The starting design is a nanobody that rests its three binding loops, CDR1, CDR2 and CDR3, against a largely helical face of an Hpt domain-containing protein from Roseobacteraceae. All structures and binding outcomes here are computed from modelled interfaces, not measured.

Target sequence: MCRQISRSPLQRLLVAIGGGRDDLDELRSEYLSMAPELVQRLIGAHARGDLETLRITAHELKYNARDFGAEDLADLCEALERRARQGADIDRGELDKIAAAEENARVLLARLDLSDV

Starting nanobody: QVQLQESGGGLVQPGGSLRLSCAASGSLFRIYAMGWYRQTPGNQRELVATIFSSGSTNYADSLKGRFTISRENAENTVYLQMNSLKPEDTAIYYCKYLARGDEGFMTQYWGQGTQVTVSS

Predicted structure:
Amino acid sequence: MCRQISRSPLQRLLVAIGGGRDDLDELRSEYLSMAPELVQRLIGAHARGDLETLRITAHELKYNARDFGAEDLADLCEALERRARQGADIDRGELDKIAAAEENARVLLARLDLSDV
Amino acid sequence: QVQLQESGGGLVQPGGSLRLSCAASGSLFRIYAMGWYRQTPGNQRELVATIFSSGSTNYADSLKGRFTISRENAENTVYLQMNSLKPEDTAIYYCKYLARGDEGFMTQYWGQGTQVTVSS
């Protein structure tokens, strides 16, 4: 997996939170804990046929991923959100792609030096 | 729309205490951090304290030990306990929430401010 975390969204997030890199690091830690839980929620909602929970969860993960520059993950979540809103069939392979993208983003984001933002 | 309402400001003698509170009203939203800033005329707002949804706190170094930030999770309310107040603590105190609204974007929400005056 060769995709990098985009820095432009992180710079915008830093501005939005008032410029503190310690605060950005705290928000990163919260994201790293929350994102895998959201993926598990997507998987469970799909298994139950719960399109409303799937849509809401994809929406949440999409914006969190964008805030932290995980653009591939965000794009996958946007597509899932759109399909769920339309009532489309959603296969498990789409969720597997999201899970893999989340894991990749999590590893890259955990190692990112926030002083470079 | 989210609206923040501050209370608890006022006039106090040096050495006294005040407790500020700030509550959010409006639609459901997710709160990531709540905090207090203060501003004197001619100066930029400066951090007083922040509390994150994790419970972690961050204080301005000069205020640690005298001021305590806390929150009430069930009501999305943040408090600032200010003890041993000094004339230099005189300022407008603003609450700030860092939250995600219905549109999904993380946004700073600011209160209107509450005046704290410590009369020497």

Numbering is sequential along each chain and follows no antibody scheme. In CDR1, Arg30 forms a salt bridge with target Glu60, and Tyr32 hydrogen-bonds to target Asn64. In CDR2, Phe52 lies against target Asp23, Glu26 and Leu27, while nearby serines bond to target Glu26 and Glu30. CDR3 spans the surface from target Leu13, Ala16 and Ile17 to Tyr63, Asn64 and Asp67. Each step alters the best design so far, called the parent.

## Step 1: Positions 56 and 108

The first substitutions are Ser56 to Thr in CDR2 and Gln108 to Pro in CDR3. The serine touches and hydrogen-bonds to target Glu26; the glutamine rests on target Ala16 and bonds to its backbone. Under this pair, predicted affinity goes up, and both are carried forward.

Threonine preserves the serine's contacts, while proline stays against Ala16 without the hydrogen bond. Binder Phe105 gains target Arg12, and binder Tyr32 leaves target Leu27. Both new residues restrict backbone motion and may steady their loops, but neither can be credited alone.

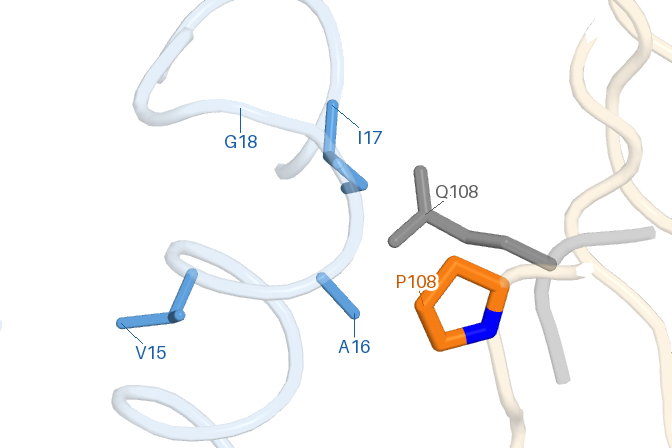
Gln108 to Pro, with the old side chain gray, the new one orange, and target Val15, Ala16, Ile17 and Gly18 blue. Throughout, dashed lines are the polar contacts of just the one model drawn; the discussion ignores those that don't recur across predictions.

## Step 2: Position 52

Phe52 to Tyr adds a hydroxyl to the CDR2 ring lying against target Asp23, Glu26 and Leu27. The variant's modelled interaction loses strength against the parent, which is retained.

Tyrosine hydrogen-bonds to Asp23 but gives up Leu27. The polar bond probably fails to repay a poorer nonpolar fit.

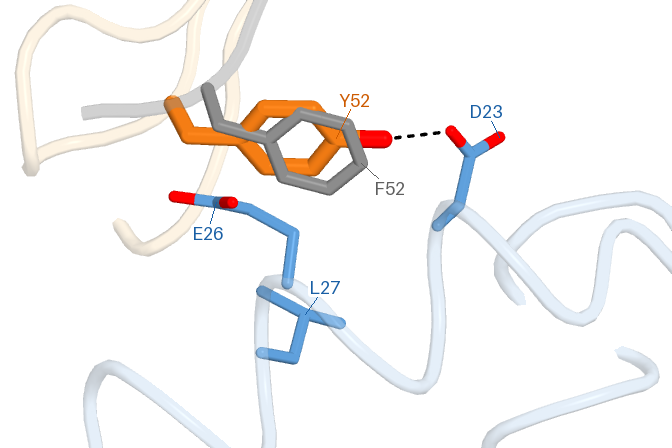
Phe52 to Tyr beside target Asp23, Glu26 and Leu27.

## Step 3: Position 105

The binder is altered by Phe105 to Leu, replacing a CDR3 ring that rests on target Arg12 and Arg66. Its predicted grip is thereby tightened, and this variant becomes the parent.

Leucine settles against target Tyr63 and Asp67, and binder Arg100 gains packing against target Asn64. A smaller, branched nonpolar group seems to fit this helical surface better.

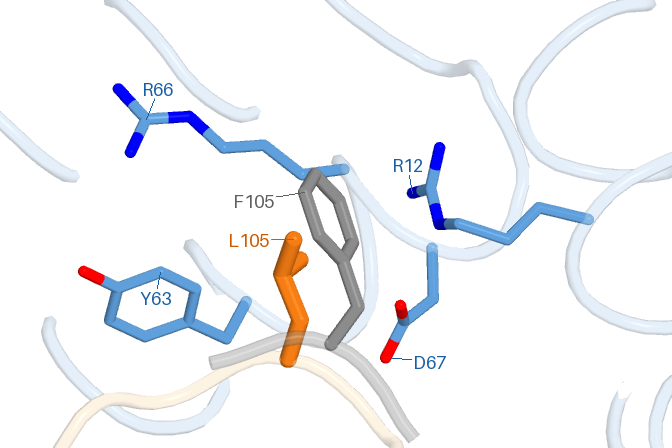
Phe105 to Leu among target Arg12, Tyr63, Arg66 and Asp67.

## Step 4: Position 52

Phe52 to Ile removes a ring that now touches target Ile17 as well as Asp23, Glu26 and Leu27. Under this substitution, predicted affinity falls sharply, so phenylalanine stays.

Isoleucine reaches neither Ile17 nor Leu27, and the nanobody shifts. Binder Tyr32 finds new contacts, but binder Arg30 loses its salt bridge and binder Lys96 its bond to the Ile17 backbone. The shorter side chain apparently cannot fill the ring's place.

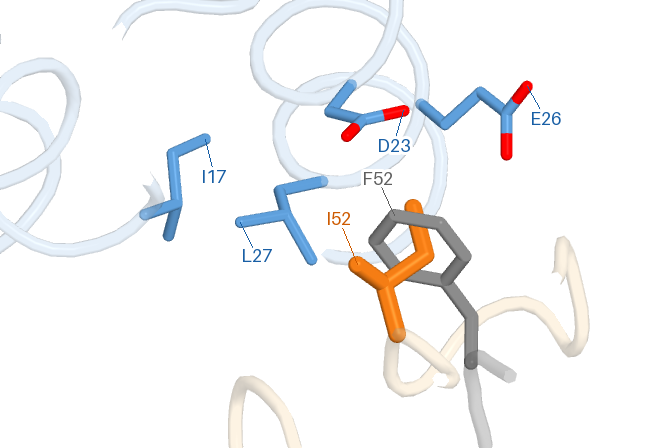
Phe52 to Ile with target Ile17, Asp23, Glu26 and Leu27.

## Step 5: Positions 52 and 102

Phe52 to Ile removes the same ring, now alongside Asp102 to Glu at a CDR3 position with no stable target contact. The computed interaction is weaker than the parent's, and neither substitution is kept.

Isoleucine again misses target Ile17 and Leu27, and the glutamate finds no lasting partner. The decline is smaller than with isoleucine alone, a difference the contacts do not explain.

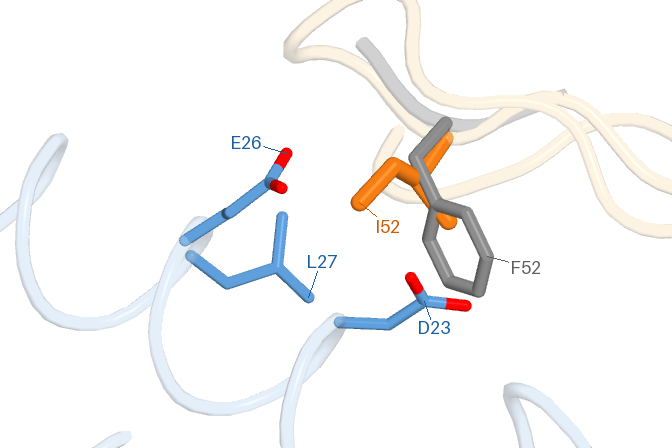
Phe52 to Ile near target Asp23, Glu26 and Leu27, with the parent overlaid on the new pose.

## Step 6: Position 33

Ala33 to Gly deletes a CDR1 methyl group that only grazes target Ile17. The binder's predicted grip is greatly loosened, and the parent stands.

Glycine makes no steady contact. The binder's Arg30 salt bridge disappears, and its Leu98 and Met106 leave target Ala16 and Asp67, respectively. Such scattered losses suggest that alanine helps hold the binding surface in shape.

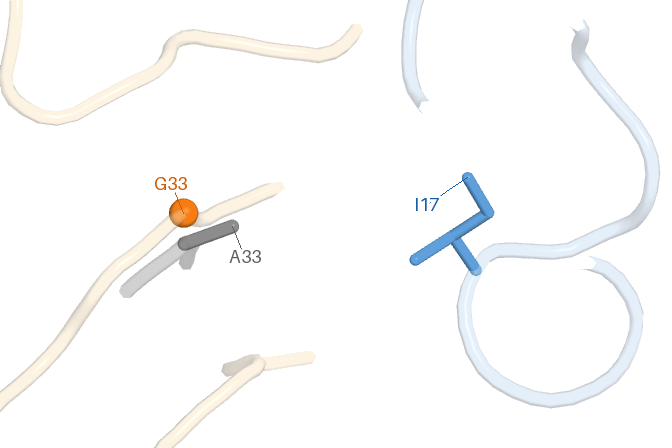
Ala33 to Gly beside target Ile17.

## Step 7: Position 105

Leu105 to Gly removes the side chain nestled against target Tyr63 and Asp67. With this change, expected affinity goes down, so leucine remains.

Glycine merely brushes Asp67. The lost packing, perhaps together with a more mobile CDR3, is the likely cost.

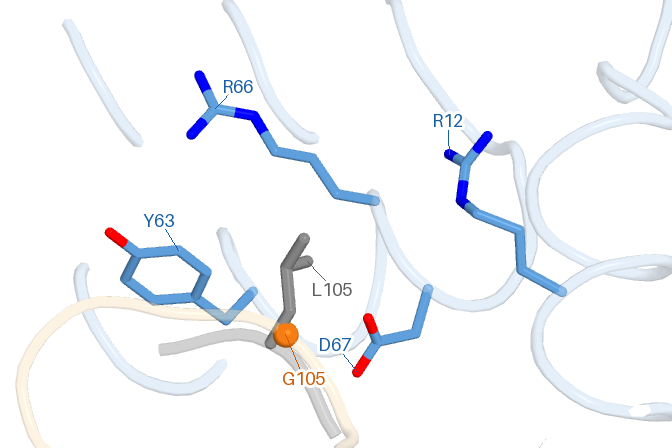
Leu105 to Gly with target Arg12, Tyr63, Arg66 and Asp67.

## Step 8: Position 100

Arg100 to Ala shortens a CDR3 residue that lies along target Tyr63 and Asn64, hydrogen-bonds to Asn64 and forms a salt bridge with Asp67. The modelled interaction loses much of the parent's strength, and the variant is set aside.

Alanine keeps none of these contacts. Arginine probably suits the site because its long stem supplies packing while its positive tip meets polar and acidic partners.

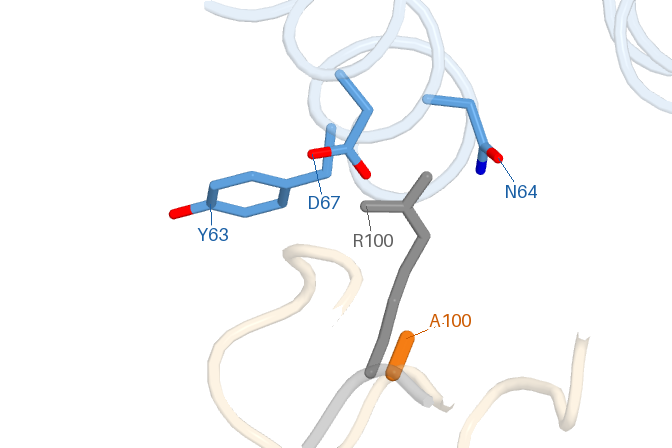
Arg100 to Ala facing target Tyr63, Asn64 and Asp67.

## Step 9: Positions 52 and 102

Phe52 to Trp enlarges the ring against target Ile17, Asp23, Glu26 and Leu27, while Asp102 to Glu lengthens a side chain with no steady target partner. The predicted grip becomes far looser, and both are dropped.

Tryptophan keeps Leu27 but loses Ile17, and the glutamate skims target His59. Binder Thr56 and Lys96 lose their hydrogen bonds to target Glu26 and Ala16, respectively. The bulkier ring may disturb the fit, although its effect is not isolated here.

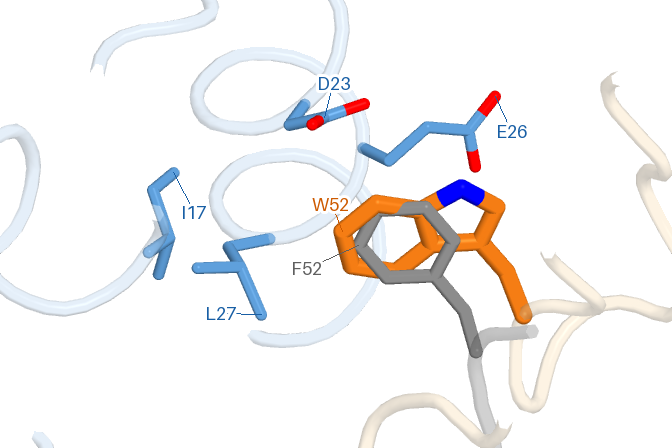
Phe52 to Trp among target Ile17, Asp23, Glu26 and Leu27.

## Step 10: Position 105

Leu105 to Lys puts a positive charge where leucine touches target Tyr63 and Asp67. Under this substitution, computed affinity drops steeply, and the parent is kept.

Despite the nearby acid, lysine makes no stable contact. Binder Met106 also loses its backbone bond to Asp67 and its packing against target Phe68. Lysine may prefer solvent, particularly with the positive target residues Arg12 and Arg66 close by.

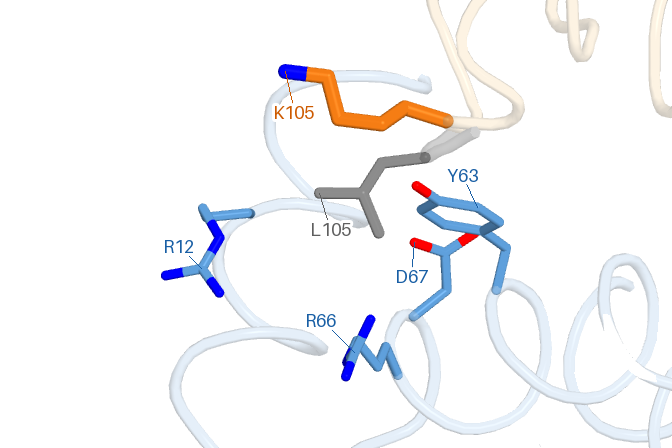
Leu105 to Lys near target Arg12, Tyr63, Arg66 and Asp67.

## Step 11: Position 108

Pro108 to Leu exchanges the ring resting on target Ala16 for a larger, open side chain. The predicted interaction is far weaker than the parent's, so proline stays.

Leucine still touches Ala16, but binder Lys96 and Leu98 both lose contact with it. Proline's compact, constrained shape may help position these other CDR3 residues.

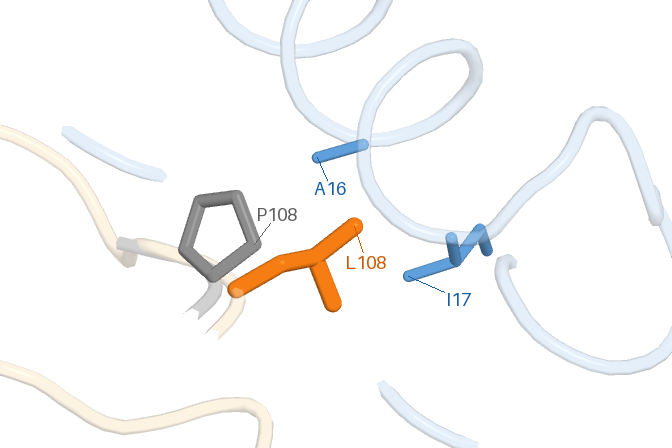
Pro108 to Leu beside target Ala16 and Ile17.

## Step 12: Position 100

The binder is altered by Arg100 to Leu, replacing the charged partner of target Tyr63, Asn64 and Asp67. Its modelled hold slackens greatly, and arginine is retained.

Leucine only grazes Tyr63 and can form neither the hydrogen bond nor the salt bridge. As the alanine variant also suggests, this site appears to need both reach and a polar, positive tip.

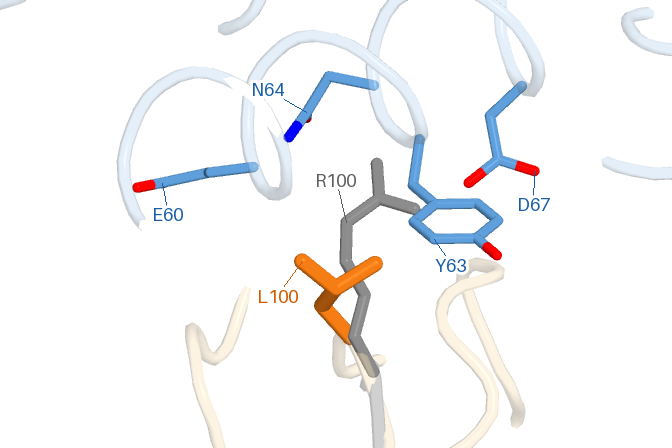
Arg100 to Leu with target Glu60, Tyr63, Asn64 and Asp67.

## Step 13: Position 29

Phe29 to Ile changes a CDR1 residue with no persistent target contact. Under this substitution, predicted affinity holds about steady, and the parent remains in place.

Isoleucine likewise finds no partner. Binder Arg30 gains target Met34, while binder Met106 loses packing against target Asp67. Position 29 probably tolerates the exchange because it contributes little to the interface.

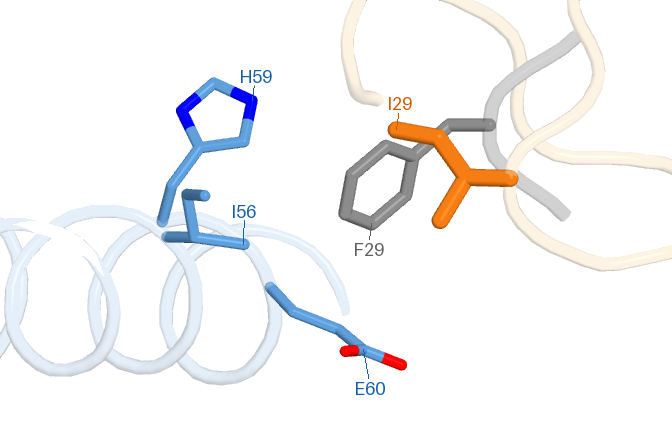
Phe29 to Ile near target Ile56, His59 and Glu60.

## Step 14: Positions 33 and 102

Ala33 to Gly is combined with Asp102 to Glu. The alanine lightly touches target Ile17, and the aspartate has no steady target contact. The computed interaction falls far below the parent's in strength, and neither change is adopted.

Glycine loses Ile17, glutamate just reaches target His59, and binder Met106 leaves target Phe68. Glycine is the likelier cause, since it gives a large predicted loss by itself.

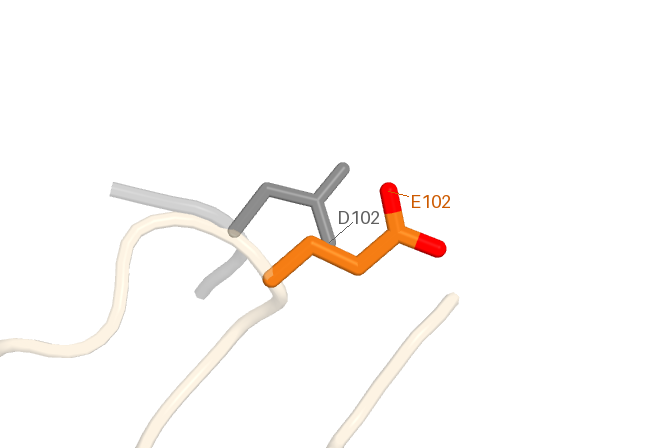
Asp102 to Glu, with no target residue near enough to be drawn.

## Step 15: Position 98

Leu98 to Met replaces a branched CDR3 side chain seated against target Ala16, Ile17 and Leu27. The expected grip is loosened severely, so leucine is kept.

The variant cannot be placed reliably on the target, leaving its contacts unknown. One possibility is that this nonpolar patch fits leucine better than the longer, more flexible methionine.

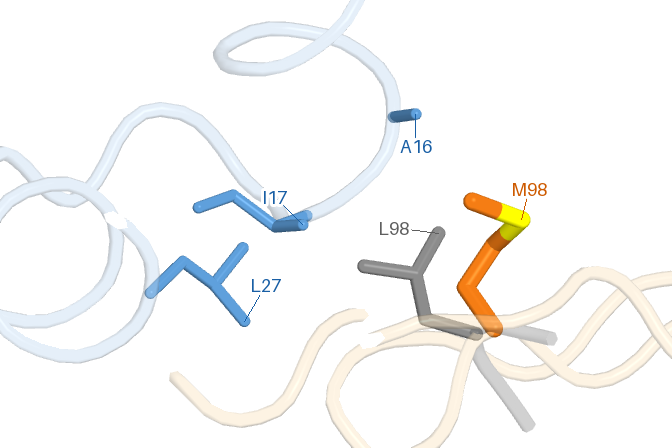
Leu98 to Met with target Ala16, Ile17 and Leu27.

## Step 16: Position 108

Pro108 to Gly removes the ring that lies against target Ala16. With this substitution, predicted affinity goes down sharply, and the parent stands.

Glycine scarcely meets Ala16, and binder Arg100 and Met106 lose packing against target Asn64 and Phe68, respectively. Together with the leucine variant, this suggests that proline supports the shape of CDR3.

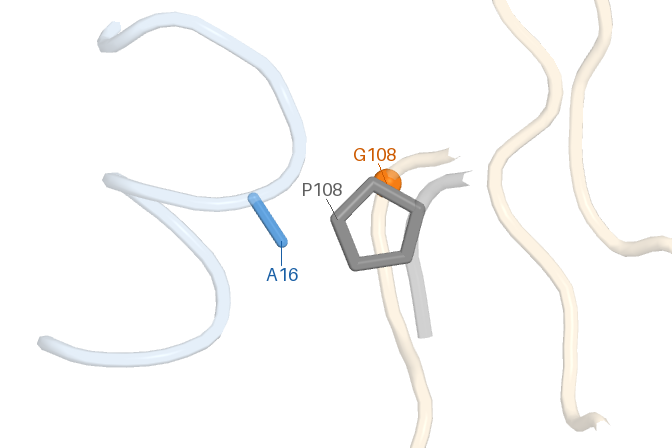
Pro108 to Gly beside target Ala16.

## What the target asks of a binder

The best design is the one from step 3, carrying Ser56 to Thr, Phe105 to Leu and Gln108 to Pro. It is predicted to bind far better than the start, with moderate confidence in its modelled interface.

Final nanobody: QVQLQESGGGLVQPGGSLRLSCAASGSLFRIYAMGWYRQTPGNQRELVATIFSSGTTNYADSLKGRFTISRENAENTVYLQMNSLKPEDTAIYYCKYLARGDEGLMTPYWGQGTQVTVSS

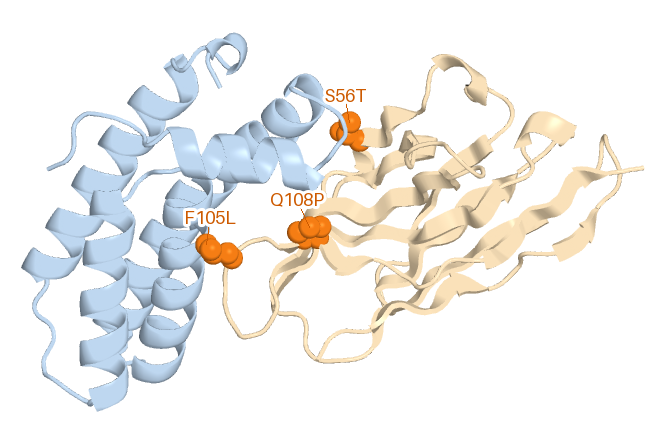
The final complex, with the target pale blue, the binder pale orange, and binder Thr56, Leu105 and Pro108 side chains as orange spheres.

The predictions favor closely fitted nonpolar groups over target Ala16, Ile17 and Leu27, supplied by binder Phe52 and Leu98. Around target Tyr63, Asn64 and Asp67, they favor the binder's long, positive Arg100 and compact, nonpolar Leu105. Binder Ala33 and Pro108 appear to support this arrangement. CDR2 hydroxyl groups bond to target Glu26 and Glu30, though their separate contributions remain untested.

The changes to avoid in the binder, by these predictions, are glycine at 33, 105 or 108, lysine at 105, leucine at 108, and shorter, uncharged residues at 100. Chemical similarity is also no guarantee: tyrosine, isoleucine or tryptophan at 52 and methionine at 98 all weaken predicted binding, suggesting that this surface selects for shape as well as nonpolar character.